Designing a nanobody against a RelE/ParE family toxin

A phenylalanine, set among leucines and acidic side chains on a helical surface, was the most distinctive residue of this site. The target was a bacterial RelE/ParE family toxin from a type II toxin-antitoxin system, and the binder was a nanobody. All structures and effects on binding described here came from computation, and none was measured.

Target sequence: MRTFVVINENIQTQLDKDIKSALFDEEVRLLIAFWKTEIEEIGFDDYLISDLAQSLDDHRLSKDRQGERSITLNPKGGRLIYKYFKGKVTVKVIKISPDHNYS

Starting nanobody sequence: QVQLQESGGGLVQAGGSLRLSCAASGRTDSIEVMAWFRQTPGKEREFVAAIFERVGSELYADSVKGRLTISRGNAKNTVSLQMNVLKPDDTAVYYCAALVLPGRTLKFYWGQGTQVTVSS

Folding the sequences together gives this model.
């Protein structure tokens, strides 16, 4: 069963703006593309126990973001926030933030 | 623990072609992605193309669509960038990059760069 990773156009547009403003380096596109490709190739359950997930400090969020997970994109604290919908076998990217202030 | 060496840069007239090559050495068994970036003076480094080593899929920046092609080279741990229908705007230093995951440590490695100059 194939896992899909969805990055809606509004999320992608904001990332493009943040890169143009130098809040992210351009290489973050490569990291996000690799993260998406790996999840789609091996599935979410195998990704979660993978070296990639560990290297990105993938972890559950709590309180206002319960049910969501975070990965670290760079040393400056850039984050990708996502949620896994098991019934749809889908990872949905919720936000890509240039620092760990998720609002 | 990965070293990248670009080659094949030079001067070419607009509309011409050039092939860049990048050879990886060192602990190359953990390379997950090989990629090309470029940079002009005073501007940010710009993504050009990538190849995902395990699945073989490719990714391209919109600005180079249909003109530049990334591929695996003939030698092991080598990637190439075939550059066709070159424009003066393609003038830049082209950098090879590798995304490496040896165990639990994700790292990017960069080559020294090779100059491509497209004259009108």
């Amino acid at each position: 069963m194939r896992t899909f990773v969805v990055i809606n156009e509004n999320i992608q547009t904001q990332l493009d703006k943040d890169i143009k403003s130098a809040l992210f380096d351009e290489e973050v596109r490569l990291l996000i593309a690799f993260w998406k490709t790996e999840i789609e190739e091996i599935g979410f359950d195998d990704y979660l126990i993978s070296d990639l997930a560990q290297s990105l400090d993938d972890h559950r969020l709590s309180k206002d973001r319960q049910g969501e997970r975070s990965i670290t994109l760079n040393p400056k604290g850039g984050r990708l926030i996502y949620k896994y919908f098991k019934g749809k076998v889908t990872v949905k990217v919720i936000k890509i933030s240039p620092d760990h202030n998720y609002s | 623990q990965v070293q990248l060496q670009e080659s094949g840069g030079g001067l070419v007239q607009a509309g011409g072609s050039l092939r860049l090559s990048c050879a990886a050495s060192g602990r190359t068994d953990s390379i997950e992605v090989m990629a090309w970036f470029r940079q002009t003076p005073g501007k940010e480094r710009e993504f050009v193309a990538a190849i995902f080593e395990r699945v073989g899929s490719e990714l391209y920046a919109d600005s180079v669509k249909g003109r530049l092609t990334i591929s695996r080279g003939n030698a092991k741990n080598t990637v190439s960038l075939q550059m066709n229908v070159l424009k003066p705007d393609d003038t830049a230093v082209y950098y090879c990059a590798a995304l490496v995951l040896p165990g639990r440590t994700l790292k990017f490695y960069w080559g020294q760069g090779t100059q491509v100059t497209v004259s009108s």

Residues are numbered sequentially along each chain, not by an antibody scheme. In the starting model, the nanobody's three variable loops, CDR1 to CDR3, gathered around the target's Phe34, while its framework met the target's Glu26, Glu27 and Leu30. Each design made one or more swaps in the reference, the best nanobody up to that point, and was compared with it.

1. Phenylalanine 52 to proline in CDR2, with glycine 103 to alanine and phenylalanine 108 to tyrosine in CDR3, ranked far worse. Phe52 had covered the target's Ala33 and Phe34, whereas proline met Thr37 instead. Tyr108 kept the target's Glu27 but lost Leu30, Ala103 only grazed the target, and the nanobody settled in a different position. Lost hydrophobic cover was a plausible cause, though no single swap could be blamed.

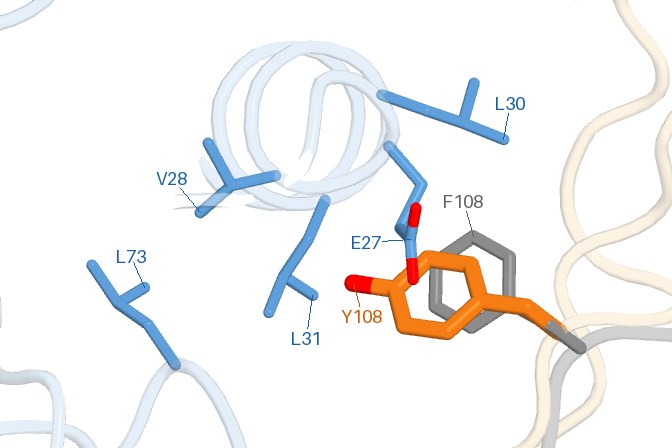
Phenylalanine 108 to tyrosine near the target's Glu27, Leu30 and Leu31, with the old side chain gray, the new one orange and target residues blue. In every panel, a dashed line is a polar contact in that particular model; the discussion ignores those that don't recur across predictions.

2. Leucine 106 to tyrosine, in CDR3, ranked about level with the reference. The ring retained leucine's contact with the target's Leu31, reached Leu56 and hydrogen-bonded to the backbone at Leu73 and Asn74. There was apparently room for a larger side chain, but the added contacts brought no clear gain, and leucine stayed.

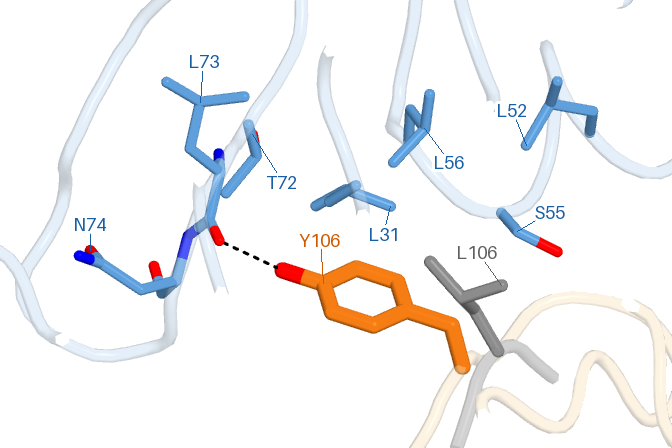
Leucine 106 to tyrosine among the target's Leu31, Leu56, Leu73 and Asn74.

3. Valine 33 to leucine in CDR1, phenylalanine 52 to asparagine and arginine 104 to histidine in CDR3 were together expected to hurt. Leu33 added the target's Ala33 to valine's partners, Leu30 and Phe34. Asn52 traded the ring's nonpolar contacts for hydrogen bonds to the target's Thr37 and Glu38, and His104 kept Gln54 but not Asp51. The new polar bonds may have been poor compensation, since such groups must first shed water.

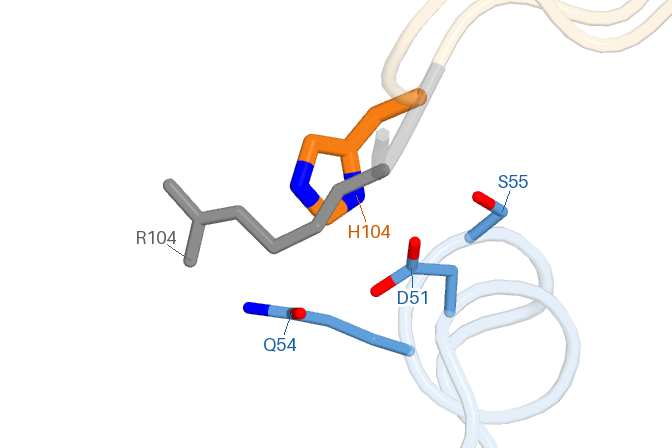
Arginine 104 to histidine beside the target's Asp51, Gln54 and Ser55.

4. Arginine 54 to asparagine, in CDR2, left predicted binding essentially unchanged. The salt bridge to the target's Glu38 dwindled to a faint contact, while the binder's Leu106 gained the target's Leu52. The bridge therefore seemed dispensable in this setting, but the swap offered no advantage and was dropped.

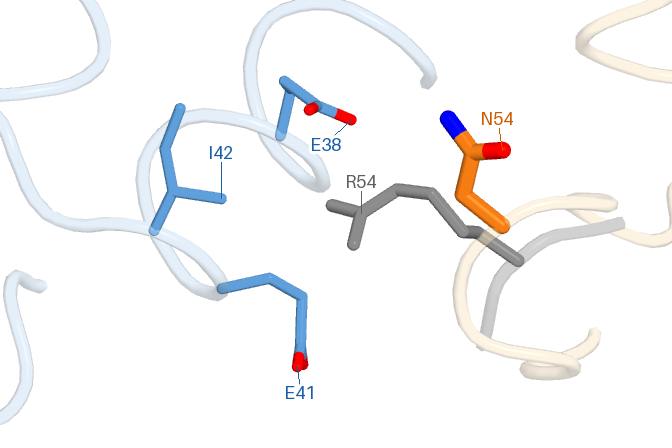
Arginine 54 to asparagine near the target's Glu38, Glu41 and Ile42.

5. With valine 33 to glutamine, the nanobody was predicted to bind more weakly. Valine had lain against both Leu30 and Phe34 of the target, and glutamine held only Leu30. As a lone swap, this suggested that a polar amide was a poor substitute for a compact hydrocarbon on this oily patch.

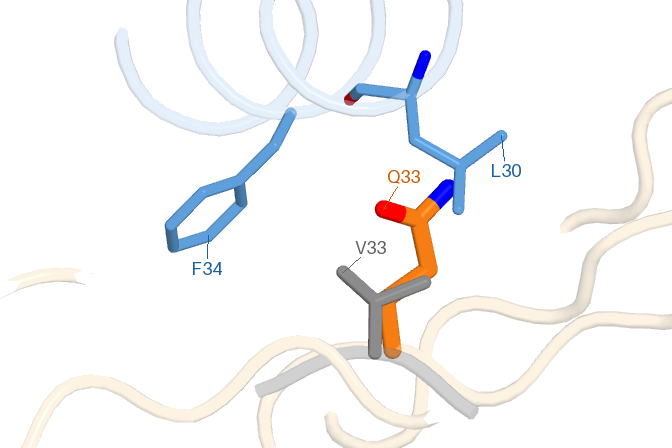
Valine 33 to glutamine next to the target's Leu30 and Phe34.

6. Glutamate 32 to tryptophan, in CDR1, was expected neither to help nor to hurt. Glutamate had touched the target's Phe34 while sitting near the like charge of Glu38. Tryptophan removed that charge and spread across Phe34, Asp51 and Leu52, but the binder's Arg54 lost its salt bridge. Gains and losses may have cancelled, and the starting nanobody remained the reference.

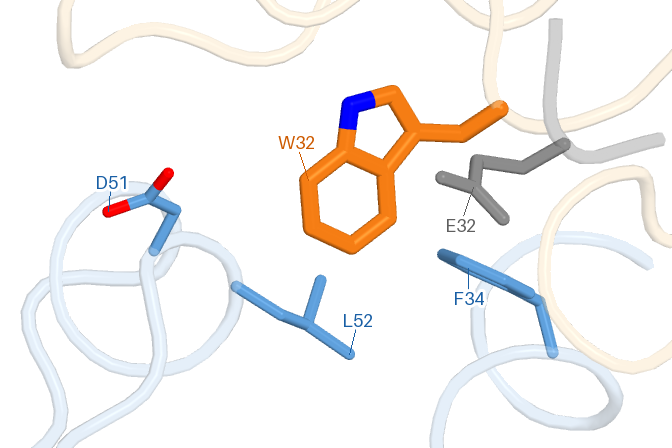
Glutamate 32 to tryptophan with the target's Phe34, Asp51 and Leu52.

7. Combining valine 33 to aspartate, arginine 104 to lysine and phenylalanine 108 to tyrosine gave a design that ranked worse. Like glutamine before it, Asp33 lost the target's Phe34. Lys104 no longer reached the target's Asp51, while Tyr108 kept its contacts and added a hydrogen bond to the backbone of Leu31. A carboxylate against the hydrophobic patch was a likely liability, although it was not tested alone.

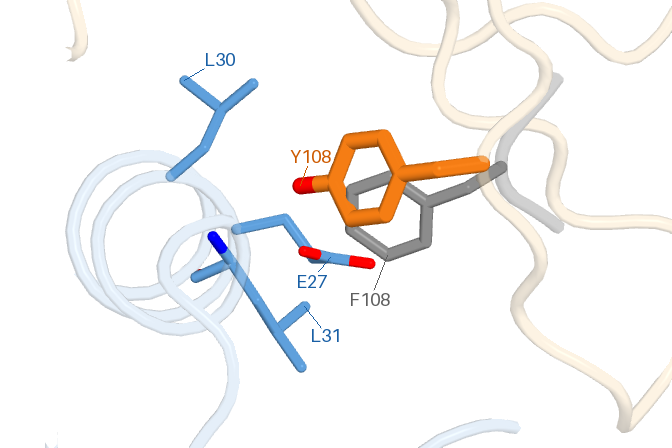
Phenylalanine 108 to tyrosine alongside the target's Glu27, Leu30 and Leu31.

8. Leucine 99 to isoleucine, in CDR3, was predicted to bind more tightly. Leucine had met only the target's Phe34, whereas isoleucine spanned Leu30 as well. In the framework, Trp110 gained a hydrogen bond to the target's Glu27 as Phe37 lost touch with it. The two isomers are the same size, so the benefit probably came from shape, with the branch nearer the backbone fitting the patch better. This design became the reference.

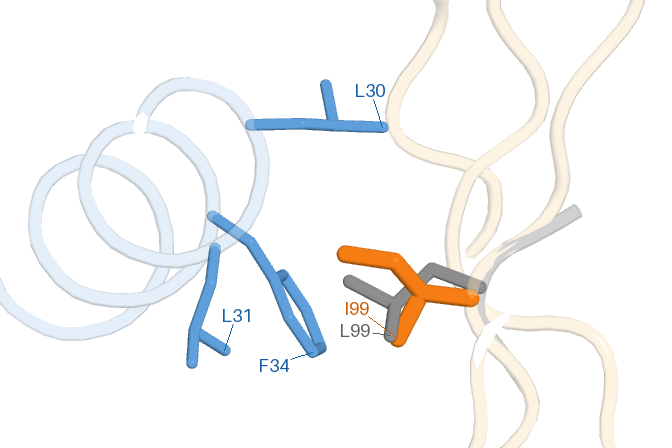
Leucine 99 to isoleucine against the target's Leu30, Leu31 and Phe34.

9. Arginine 54 to phenylalanine, arginine 104 to tyrosine and leucine 106 to asparagine were jointly expected to hurt a great deal. Phe54 could not form the salt bridge to the target's Glu38, Tyr104 moved from Gln54 to Thr72, and Asn106 left Leu31 for glancing contacts around Asn74. The binder's Ala35 and Phe37 also lost contacts, so the disruption extended beyond the swapped positions.

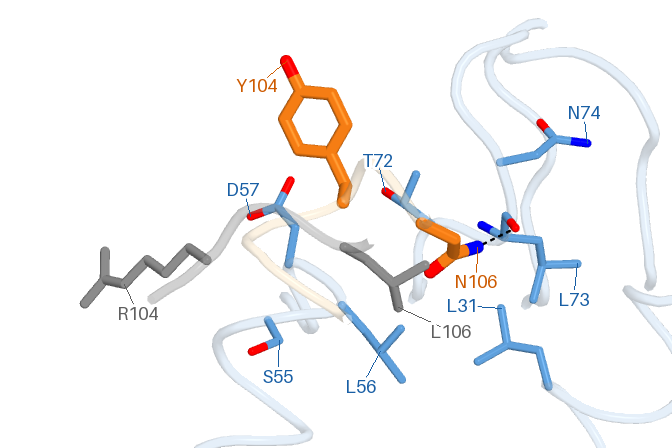
Arginine 104 to tyrosine and leucine 106 to asparagine near the target's Leu31, Thr72 and Asn74, with the old binder laid onto the new pose.

10. Weaker binding was predicted for alanine 35 to methionine in CDR1, made with arginine 104 to lysine and phenylalanine 108 to tyrosine. Met35 touched the target's Leu30, as alanine had, and Lys104 preserved a hydrogen bond to Gln54. Tyr108, however, lost the target's Leu30 and Leu31, and the binder's Val33 also came away from Leu30. Extra bulk may have crowded this region.

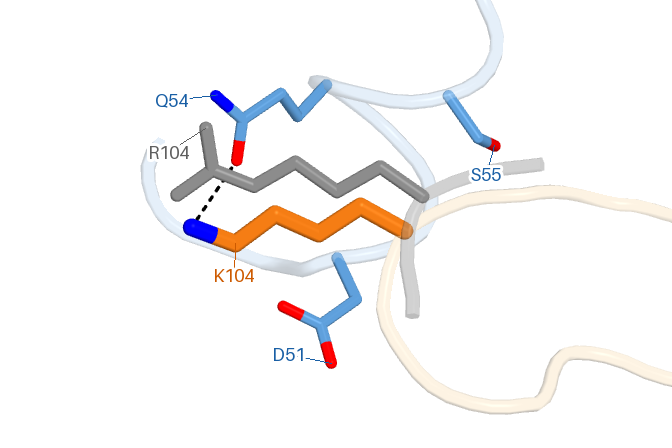
Arginine 104 to lysine by the target's Asp51, Gln54 and Ser55.

11. Glutamate 32 to lysine ranked better. Lysine still lay against the target's Phe34, but it removed the like-charge pairing with Glu38, and the binder's Arg54 now rested along Glu38 and Glu41. Tryptophan had also removed the acid, without benefit, so lysine's advantage may have lain in offering a positive charge to an acidic surface while sparing Arg54's salt bridge. The new reference carried Lys32 and Ile99.

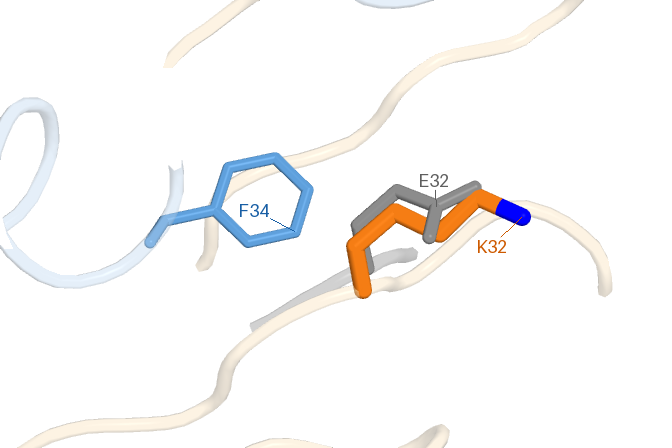
Glutamate 32 to lysine beside the target's Phe34.

12. Phenylalanine 52 to methionine made no appreciable difference to the ranking. Methionine covered the same target residues as the ring had in this reference: Ala33, Phe34 and Thr37. A sizeable nonpolar side chain thus seemed sufficient, aromatic or not, which fitted the poorer designs containing proline or asparagine here. Phenylalanine was retained.

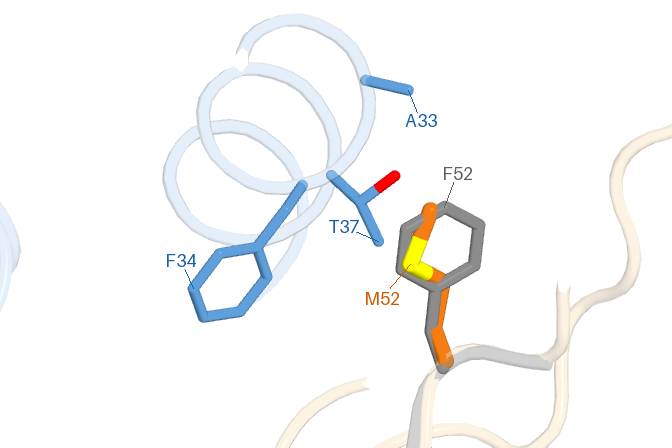
Phenylalanine 52 to methionine over the target's Ala33, Phe34 and Thr37.

13. A design with alanine 50 to glutamine in CDR2, arginine 54 to glutamate and isoleucine 99 to valine was predicted to bind far more weakly. Gln50 only skimmed the target, and Val99 kept Leu30 and Phe34. Glu54 gave up arginine's contacts with the target's Glu38, Glu41 and Ile42, and the framework's Phe47 lost its backbone hydrogen bond to Glu26. Repulsion between acids was a reasonable suspect, but the swaps were not separated.

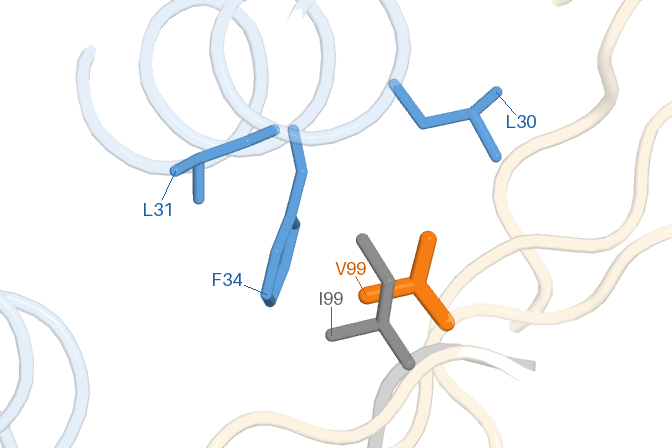
Isoleucine 99 to valine near the target's Leu30, Leu31 and Phe34.

14. Valine 55 to threonine in CDR2, with proline 102 to tyrosine and arginine 104 to alanine in CDR3, was expected to help. Thr55 met the target's Glu41 as valine had, and position 102 had no lasting contact before or after. Ala104 stayed against the target's Gln54 but gave up a salt bridge to Asp51. These contacts did not explain the gain. All three swaps passed into the reference.

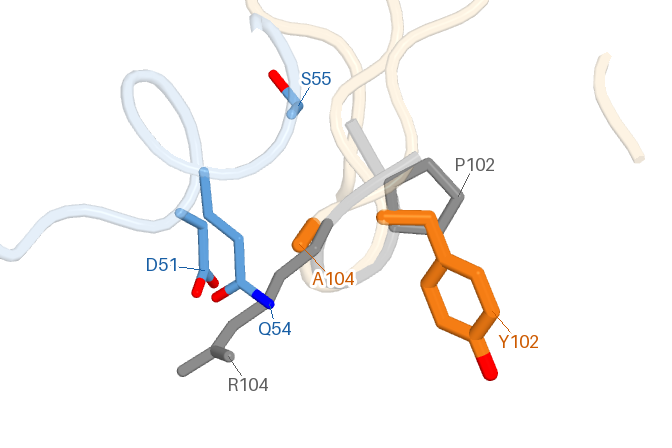
Arginine 104 to alanine and proline 102 to tyrosine, with the target's Asp51, Gln54 and Ser55.

15. Alanine 104 to arginine, a reversion, ranked about the same. Either side chain lay against the target's Gln54, and the salt bridge to Asp51 did not return. This suggested that the preceding gain owed more to Thr55, Tyr102 or both than to alanine, which nevertheless stayed.

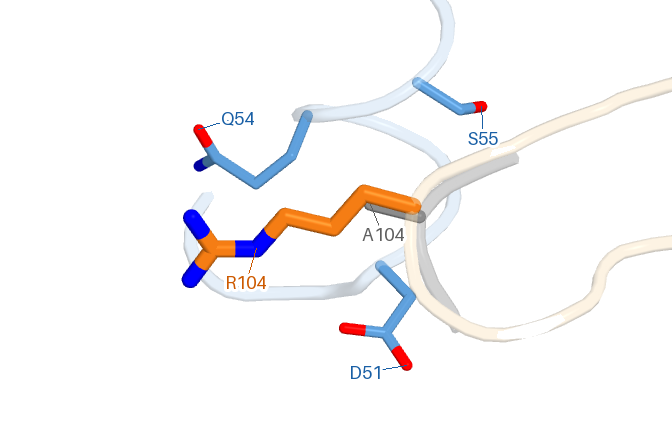
Alanine 104 to arginine near the target's Asp51, Gln54 and Ser55.

16. Predicted binding hardly moved with threonine 105 to glutamine, in CDR3. Both residues merely brushed the target's Ser55. Exchanging one neutral polar group for another at the edge of the interface probably had little to act on, and threonine was kept.

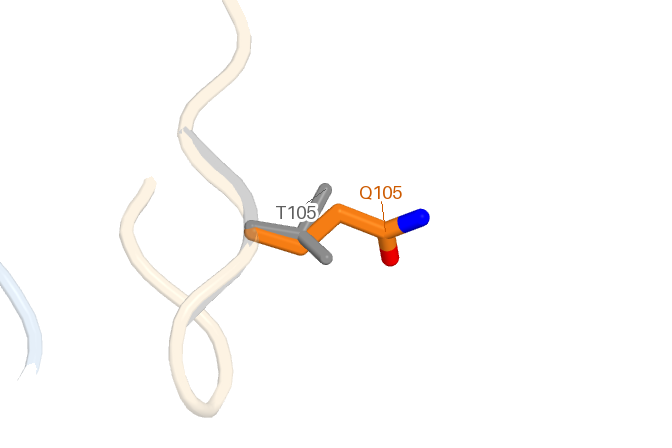
Threonine 105 to glutamine, with no target residue close enough to be drawn.

17. Leucine 101 to tyrosine, in CDR3, ranked far worse. Tyrosine kept leucine's contacts with the target's Asp51 and Leu52 and added Phe34, but the binder's Leu106 lost its own contact with Phe34. The larger, rigid ring may have disturbed a snug arrangement within the loop, so that touching more of the target did not mean fitting it better.

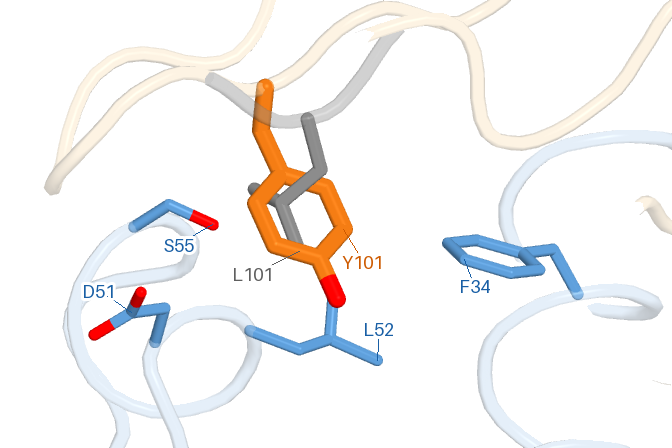
Leucine 101 to tyrosine among the target's Phe34, Asp51, Leu52 and Ser55.

18. Leucine 106 to valine was expected to hurt. Leucine had bridged the target's Leu31 and Phe34, while the shorter valine met only Ser55. Reach seemed to matter here: tyrosine had kept Leu31 and been tolerated, whereas valine and asparagine both lost it.

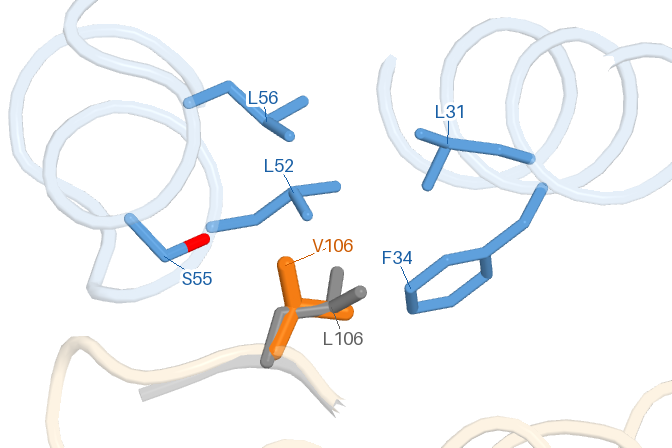
Leucine 106 to valine with the target's Leu31, Phe34 and Ser55.

19. Arginine 54 to lysine, isoleucine 99 to methionine and leucine 101 to glutamate together led to much weaker predicted binding. Lys54 kept the salt bridge to the target's Glu38 but lost Glu41 and Ile42, and Met99 exchanged Leu30 for Leu31. Glu101 made only faint contacts, perhaps repelled by the target's Asp51, and the binder's Leu106 lost Leu31 and Phe34. Thinner hydrophobic packing probably contributed, though each swap's share was unknown.

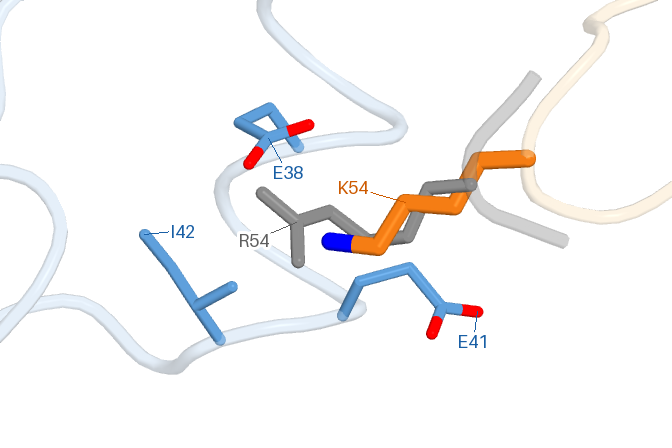
Arginine 54 to lysine facing the target's Glu38, Glu41 and Ile42.

The best nanobody overall was design 14, which carried Lys32, Thr55, Ile99, Tyr102 and Ala104. It ranked far better than the start, and its interface was predicted with confidence.

Final nanobody sequence: QVQLQESGGGLVQAGGSLRLSCAASGRTDSIKVMAWFRQTPGKEREFVAAIFERTGSELYADSVKGRLTISRGNAKNTVSLQMNVLKPDDTAVYYCAAIVLYGATLKFYWGQGTQVTVSS

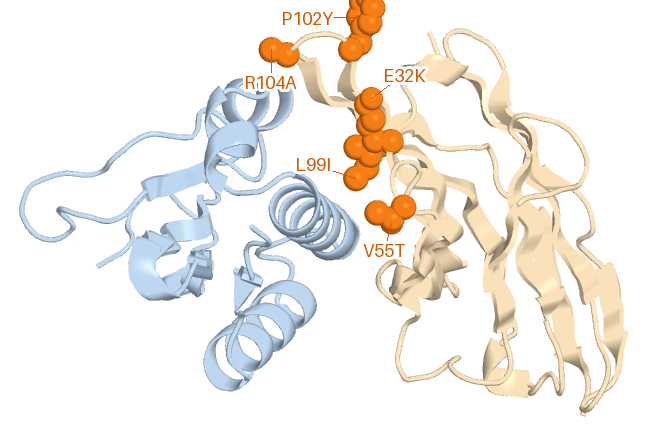
The whole final complex, with the target pale blue, the binder pale orange and the side chains that differ from the start as orange spheres.

Above all, the predictions favored well-fitted nonpolar cover for the target's Leu30, Leu31, Phe34 and Leu52. In the binder, this meant valine at 33, isoleucine at 99, leucine at 101, a sizeable hydrophobe such as phenylalanine or methionine at 52, and a side chain with the reach of leucine or tyrosine at 106. The binder's Phe37, Phe47, Phe108 and Trp110 completed the interface around the target's Glu26 and Glu27.

Near the target's Glu38, the predictions favored lysine over glutamate at binder position 32. Arginine suited position 54, although asparagine had been tolerated early on. Positions 104 and 105 appeared permissive, and Thr55 and Tyr102 were supported only as part of a combination.

The clearest things to avoid, on these predictions, were a polar side chain at 33, a bulky ring at 101 and a short side chain at 106. Acids at 54 or 101, methionine at 35 and tyrosine at 108 appeared only in poorer combined designs, so they warranted caution rather than individual blame.